The starting design was a nanobody (VHH) of 119 residues, modelled against a PIN domain-containing protein from Ligilactobacillus, and it had no well-defined position on that target. All structures and binding outcomes described here were predicted by computation, and none came from an assay.

Target sequence: MAKVLVDTCVIVDILLNRQKFVDASYNAVSSLIRQGDTVYTTAKAMTDIFYIVHHSLHDNDKTKEVLLKLSKIYQILDTKKKDTLKAITSDVTDYEDAVMVETAISNEVDFILTRNIKDYRKAKIKIVSPADL

Starting design: EVQLVESGGGLVQAGGSLRLSCAASGFDFSKSIMYWYRQAPGKQRVVVASIGNYGSTFYSNSVKGRFTISRDNAKNTVYLQMNSLKPEDTAVYYCARDKDPLDYGSLHWGQGTQVTVSS

Predicted starting complex, target first:
């Protein structure tokens, strides 16, 4: 079925129960998994998720437990040197978003699931929001 | 004890419509994502549609545009409106919910309701 790279914002919506966003983000990810699709994050994104979740929990071991649970749900794509270099000349303005796009393309991901559609408007891969899935 | 009781199945001609209902009890319905699955003869159960707490929806490609999922939190009931039915929609339809929102591997299941679409 589909290969879907889930942007950090969507994962964090779920982990932190962000009231405004969690309904759509969790329903989208859960339904993709139950449909038999493969959901991905990236090695770089795992470090960002640690930082964000640790800021909320203030507990290193509990944050690592969250990351371990994520690794059983999401397949983790390598963030490679080539992704970081291609991102420098990308039409996607935000560098970190560009790295994620390059990782998605090189791994033949079908689309990126994100709330930040505007940030990815120049991306050369399909972008879908949780609400539109 | 969690209970999910489906109703509204039956025999219908191709092109017809049915409305399934699932009455839920034994958990906080308003905070649960609800699913409809179906199982055709000799096949595995597959997700058809889902609805979040506040109305976000998901549909499998095979039913998108033909089926509509809805919920009534006051009645603890989830619905599946099935239009433009095809013989390949023939299946037992199951209502389901997640046991744990952070554990995508476990579901509570209803007993199912048979839908048969004749050509």

Residues are numbered sequentially along each chain, rather than by an antibody scheme. Each variant was compared with the reference, meaning the best design up to that point.

## Variant 1: p.Gly52Glu

The p.Gly52Glu variant showed poorer predicted binding than the starting design. The mutation put a charged side chain into the binder's CDR2, where glycine had allowed unusual backbone freedom. Neither design could be placed reliably on the target, so no particular contact explained the decline.

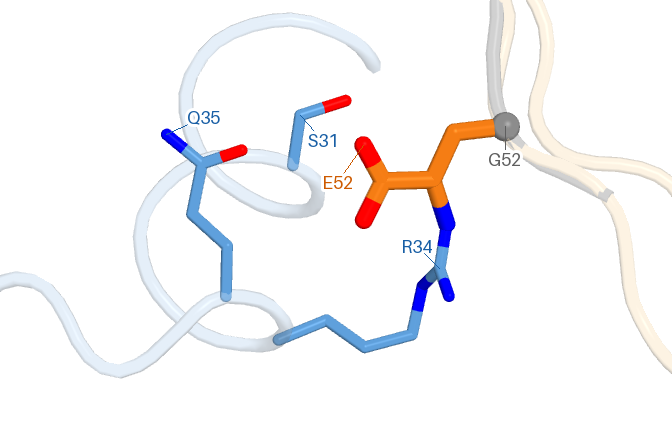
The p.Gly52Glu site, with the old binder laid onto the new pose, the old residue in gray, the new one in orange, and target Ser31, Arg34 and Gln35 in blue. Dashes in these pictures mark polar contacts in a single prediction; only those that persist from model to model count as bonds in the text.

## Variant 2: p.Asn53Asp

The CDR2 mutation p.Asn53Asp weakened predicted affinity for the target. Aspartate has nearly the shape of asparagine, but carries a negative charge and lacks the amide's hydrogen-bond donor. With the binder's placement uncertain before and after, neither difference could be tied to a target residue.

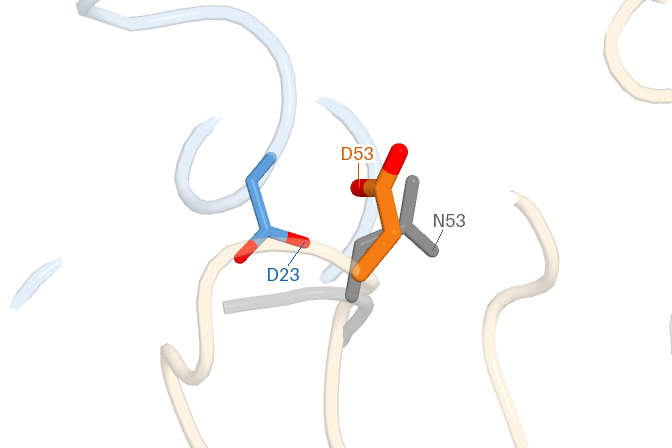
Close-up of p.Asn53Asp with target Asp23.

## Variant 3: p.Ser56Tyr

With p.Ser56Tyr swapped in, the nanobody ended up a weaker binder in the prediction. A small hydroxyl side chain in CDR2 became a bulky aromatic one. Again there was no dependable interface from which to read a cause, and the starting design remained the reference.

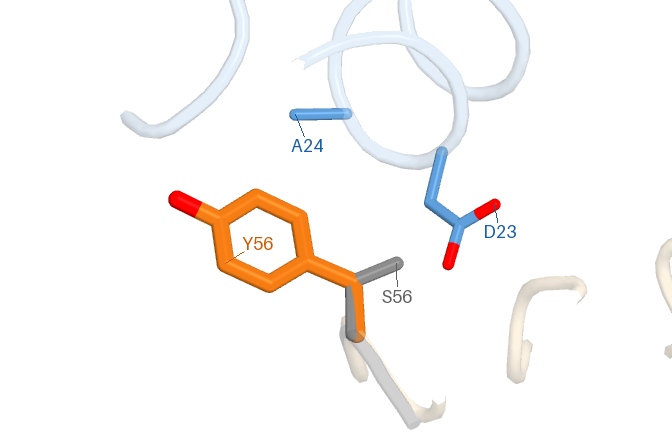
The p.Ser56Tyr site with target Asp23 and Ala24, the old binder superimposed on the new pose.

## Variant 4: p.Phe58Glu

The p.Phe58Glu variant showed poorer computed binding. Exchanging this CDR2 phenylalanine for glutamate replaced a hydrophobic ring with a charge that is costly to bury. Whether burial mattered was unclear, because neither design settled into a trustworthy orientation.

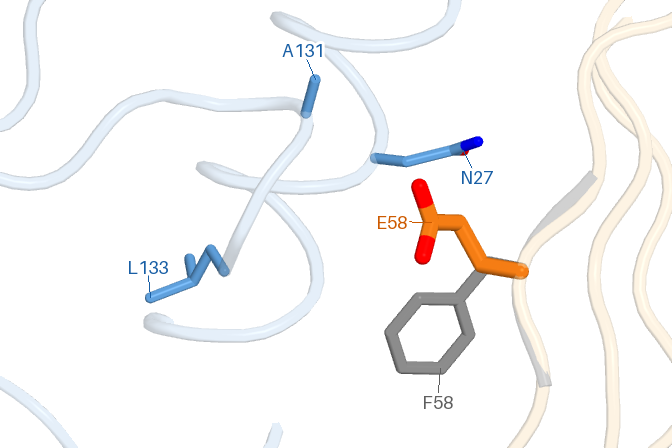
The p.Phe58Glu site with target Asn27, Ala131 and Leu133, the old binder overlaid on the new pose.

## Variant 5: p.Asp98Glu

In CDR3, p.Asp98Glu greatly improved predicted affinity for the target. Where the Asp98 design had lacked a clear placement, this one adopted a defined pose. Binder Glu98 rested against target Tyr26, hydrogen-bonded to Ser30 and formed a salt bridge with Arg34, residues that lie along one face of a target helix.

Glutamate has the same charge as aspartate and is longer by one methylene group. The likely benefit was therefore reach, with the carboxylate able to meet the arginine while the aliphatic stem lay against the tyrosine. This variant became the reference.

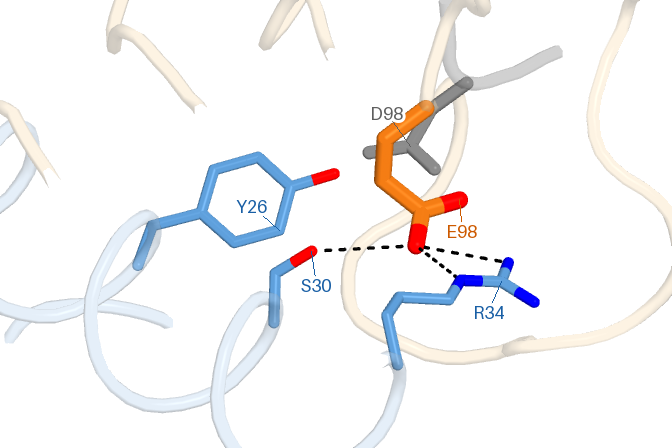
Close-up of p.Asp98Glu with target Tyr26, Ser30 and Arg34.

## Variant 6: p.Ser56Tyr with Glu98

Swapping p.Ser56Tyr into the new reference gave a far weaker predicted binder. In the reference, binder Ser56 sat against target Asp23 and Ala24, and its backbone hydrogen-bonded to Asp23 and Asn27. With tyrosine, the model could no longer place the binder reliably.

A backbone held so close to the helix probably left too little room for an aromatic ring. Tyrosine had now fared worse in both backgrounds, and serine stayed.

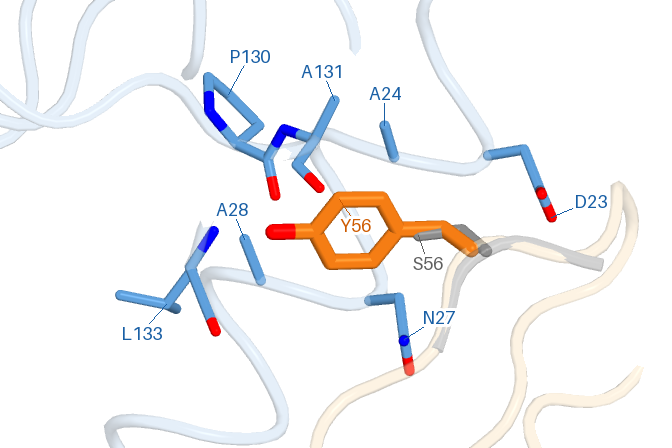
The p.Ser56Tyr variant laid onto the earlier design's pose, with target residues including Asp23, Ala24, Asn27 and Leu133.

## Variant 7: p.Tyr104Asn

The p.Tyr104Asn variant showed much poorer predicted binding. Tyr104, in the binder's CDR3, had lain against target Tyr26, Ser30, Ile33, Arg34 and Ile73, with a hydrogen bond from its backbone to Arg34. The asparagine variant lost the defined pose altogether.

A short polar amide cannot cover isoleucines and an aromatic neighbour as a tyrosine ring does, which suggested that this packing helped anchor the complex. Tyr104 was retained.

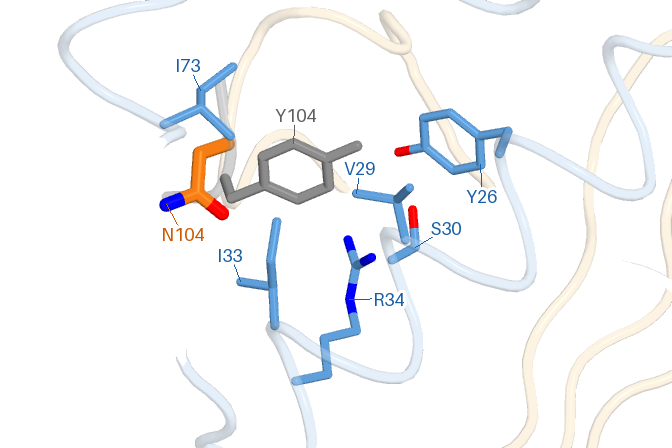
Close-up of p.Tyr104Asn with target Tyr26, Val29, Ser30, Ile33, Arg34 and Ile73.

## Variant 8: p.Asn53Ala

Back in CDR2, p.Asn53Ala improved modelled affinity for the target. Both asparagine and alanine hydrogen-bonded to target Asp23 through the binder backbone, so the contacts did not explain the gain. Alanine may have suited the loop's conformation, or avoided desolvating an amide that had no target partner. Ala53 was carried forward with Glu98.

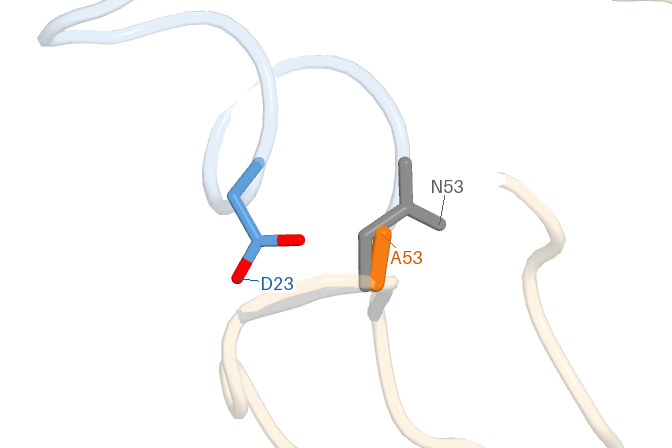
The p.Asn53Ala site with target Asp23.

## Variant 9: p.Ile33Leu

With p.Ile33Leu swapped into CDR1, the design ended up a stronger predicted binder. Leucine touched target Tyr26 and Asn27, just as isoleucine had. The differences appeared elsewhere: binder Tyr35 gained packing against target Ser30, and the side chain of binder Ser56 gained hydrogen bonds to the backbone and side chain of target Asp23.

Leucine branches one carbon farther from the backbone, a change of shape that may have let the surrounding residues seat more closely. Leu33 joined Ala53 and Glu98 in the reference.

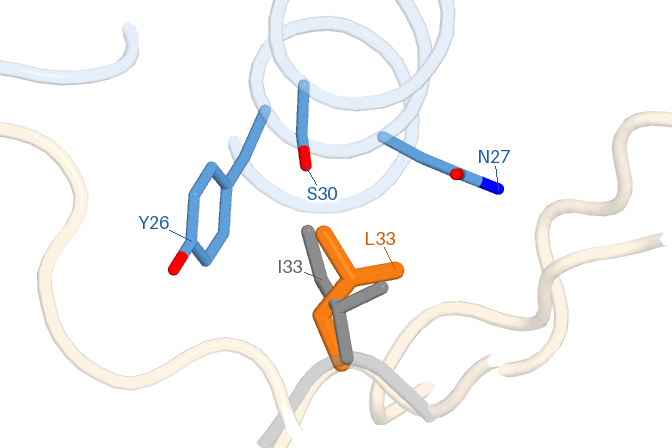
Close-up of p.Ile33Leu with target Tyr26, Asn27 and Ser30.

## Variant 10: p.Ser106Glu

The p.Ser106Glu variant showed essentially unchanged predicted binding. Ser106 in CDR3 had only grazed target Arg34. Although glutamate can pair with arginine, Glu106 made no lasting contact with the target, and the backbone hydrogen bond from binder Tyr104 to Arg34 was lost. Simply placing an acid near this arginine seemed to offer nothing, and the mutation was not kept.

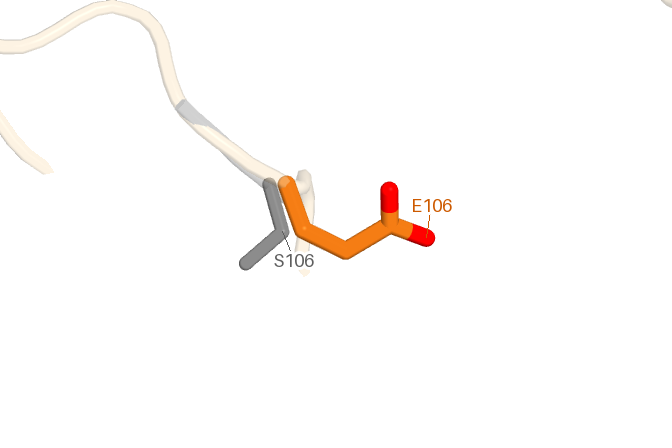
The p.Ser106Glu site, with no target residue near enough to be drawn.

## Variant 11: p.Phe58Ile

The mutation p.Phe58Ile left predicted affinity about as it was. Binder Phe58 had contacted target Ser31, Gln35 and Leu133. Isoleucine kept Ser31 and Leu133 and exchanged Gln35 for Asn27 and Ala28. Meanwhile, binder Ser56 lost its side-chain hydrogen bonds to target Asp23, and binder Tyr104 lost its backbone bond to target Arg34.

The new packing may have offset those losses. The position appeared to tolerate another hydrophobic shape, but the reference kept Phe58.

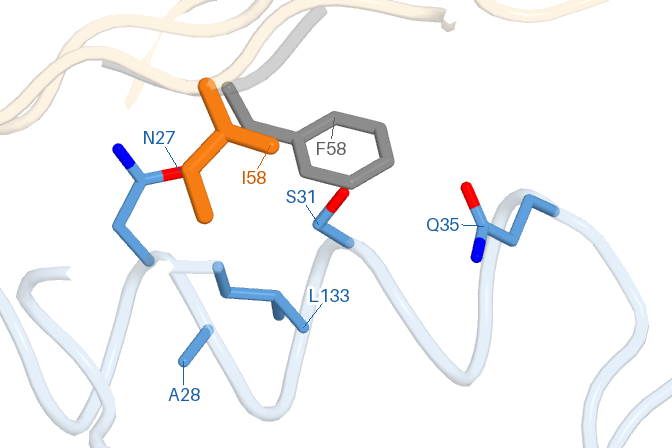
Close-up of p.Phe58Ile with target Asn27, Ala28, Ser31, Gln35 and Leu133.

## Variant 12: p.Leu33Met

Swapping in p.Leu33Met made the nanobody a far weaker binder in the model. Methionine preserved leucine's contacts with target Tyr26 and Asn27 and extended to Ser30. However, binder Tyr35 lost its own packing against Ser30, along with its hydrogen bonds to the backbone of target Ser30 and Ser31.

The longer side chain probably intruded on space that Tyr35 needed. Isoleucine, leucine and methionine are all hydrophobic, so shape seemed to decide among them, and leucine stayed.

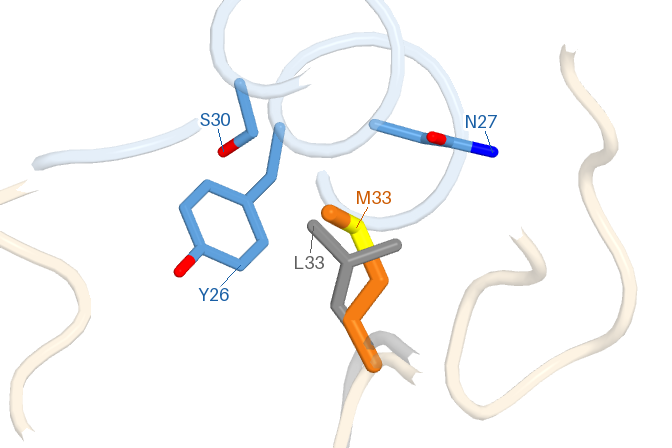
The p.Leu33Met site with target Tyr26, Asn27 and Ser30.

## Variant 13: p.Tyr54Arg

The p.Tyr54Arg variant showed about the same computed binding as the reference. Like tyrosine, arginine at this CDR2 position lay against target Asp23 and bonded to it through the binder backbone. It also added hydrogen bonds to the side chain and backbone of target Gln19.

Those bonds may have done little more than repay the cost of displacing water and ordering a flexible side chain. Tyr54 remained.

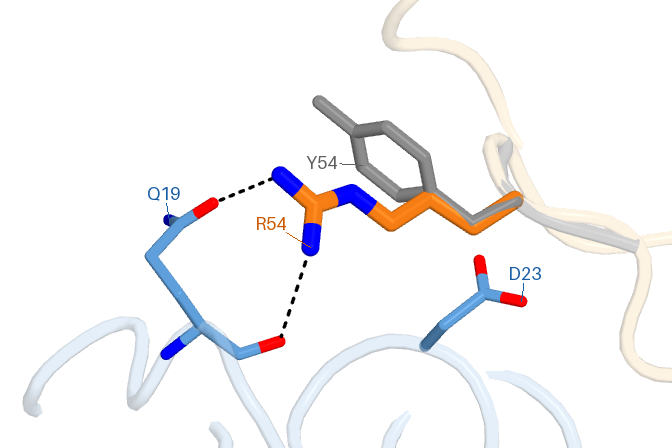
Close-up of p.Tyr54Arg with target Gln19 and Asp23.

## Variant 14: p.Pro101Lys

In CDR3, p.Pro101Lys sharply weakened predicted affinity. Proline had nestled against target Ile14 and Tyr26, and lysine kept both contacts while adding a hydrogen bond to the Ile14 backbone. Elsewhere, binder Tyr54 gained contact with target Gln19 and Val22, and binder Phe58 with target Asp23. But binder Leu33 came away from target Asn27, and binder Tyr35 lost its packing against target Ser30 and its bond to that residue's backbone.

Such widespread changes suggested that the binder had shifted to accommodate lysine, at the expense of its central contacts. The mutation was dropped.

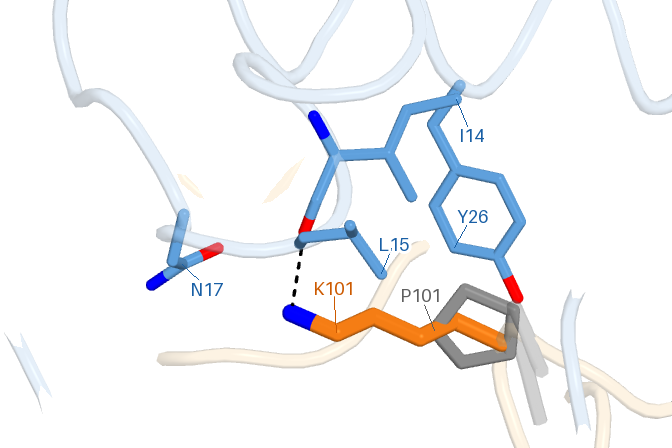
The p.Pro101Lys site with target Ile14, Leu15, Asn17 and Tyr26.

## Variant 15: p.Pro101Val

With p.Pro101Val swapped in, the design ended up a weaker predicted binder. Valine kept proline's contact with target Tyr26 but lost Ile14. Binder Leu102 picked up target Ile73, while binder Tyr35 again lost its packing against target Ser30.

Valine is nonpolar and close to proline in size, so those properties alone seemed insufficient. The constraint that proline's ring places on the backbone may have mattered, and the reference was unchanged.

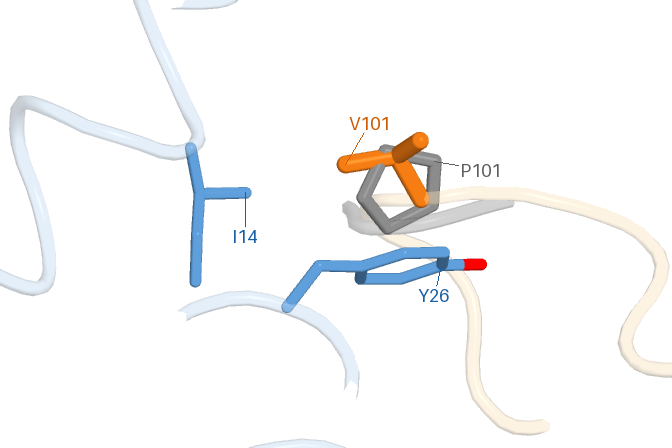
Close-up of p.Pro101Val with target Ile14 and Tyr26.

## Variant 16: p.Pro101Phe

The p.Pro101Phe variant showed poorer modelled binding. Phenylalanine reached target Leu15 in addition to Ile14 and Tyr26. At the same time, binder Glu98 no longer lay against Tyr26, and binder Tyr35 lost its packing against target Ser30 and its hydrogen bond to the Ser31 backbone. The larger ring apparently gained local contact by disturbing the fit along the helix, and it was not adopted.

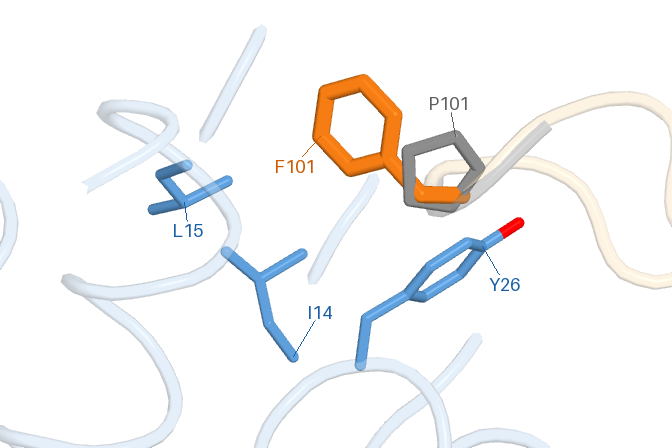
The p.Pro101Phe site with target Ile14, Leu15 and Tyr26.

## Variant 17: p.Pro101Tyr

The mutation p.Pro101Tyr greatly weakened predicted affinity. Proline's fit against target Ile14 and Tyr26 gave way to a complex too uncertain for contacts to be assigned. Tyrosine may have combined phenylalanine's bulk with a hydroxyl poorly suited to this largely nonpolar patch. Every replacement tried at binder position 101 fared worse, consistent with proline holding CDR3 in a favorable shape.

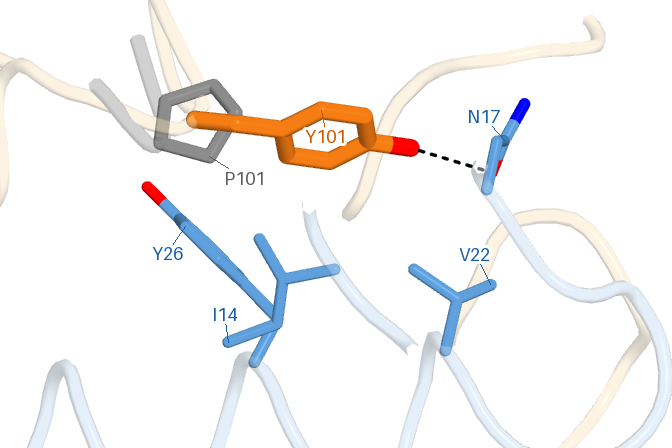
Close-up of p.Pro101Tyr with target Ile14, Asn17, Val22 and Tyr26.

## The final design and the target's preferences

The best design overall was variant 9, which carried p.Ile33Leu, p.Asn53Ala and p.Asp98Glu. It was predicted to bind far better than the start, through a confidently modelled interface.

Final design: EVQLVESGGGLVQAGGSLRLSCAASGFDFSKSLMYWYRQAPGKQRVVVASIGAYGSTFYSNSVKGRFTISRDNAKNTVYLQMNSLKPEDTAVYYCAREKDPLDYGSLHWGQGTQVTVSS

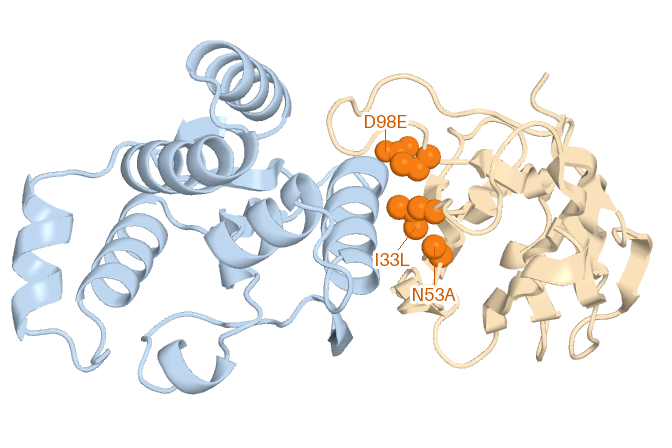
The whole final complex, with the target in pale blue, the binder in pale orange and the side chains that differ from the start as orange spheres.

The interface centered on the target's helical surface from Asp23 to Gln35. At one end, the backbone of binder residues 53 to 56 hydrogen-bonded to target Asp23. In the middle, binder Tyr35 bonded to target Ser30 and Ser31, and binder Ser50 to target Asn27 and Ser31. At the other end, target Arg34 was surrounded by binder Tyr35, Val47, Glu98, Tyr104, Gly105 and Leu107. Binder Pro101 and Leu102 extended the footprint to target Ile14, Leu15 and Lys69.

In the binder's CDR3, the predictions favored glutamate at 98 to reach target Arg34, a broad aromatic tyrosine at 104, and compact, rigid proline at 101. In CDR1 and CDR2, they favored leucine at 33, alanine at 53 and a small serine at 56. There was more latitude at binder positions 54, 58 and 106, where arginine, isoleucine and glutamate, respectively, made little difference.

The predictions disfavored shortening binder residues 98 or 104, putting a bulky ring at 56, lengthening 33 to methionine, or replacing Pro101. Acids at 52, 53 and 58 also fared worse, though they were tried only in the poorly placed starting design. Every variant that lost the packing of binder Tyr35 against target Ser30 was predicted to bind more weakly, whatever contacts it gained, so the predictions favored side chains that left this central fit undisturbed.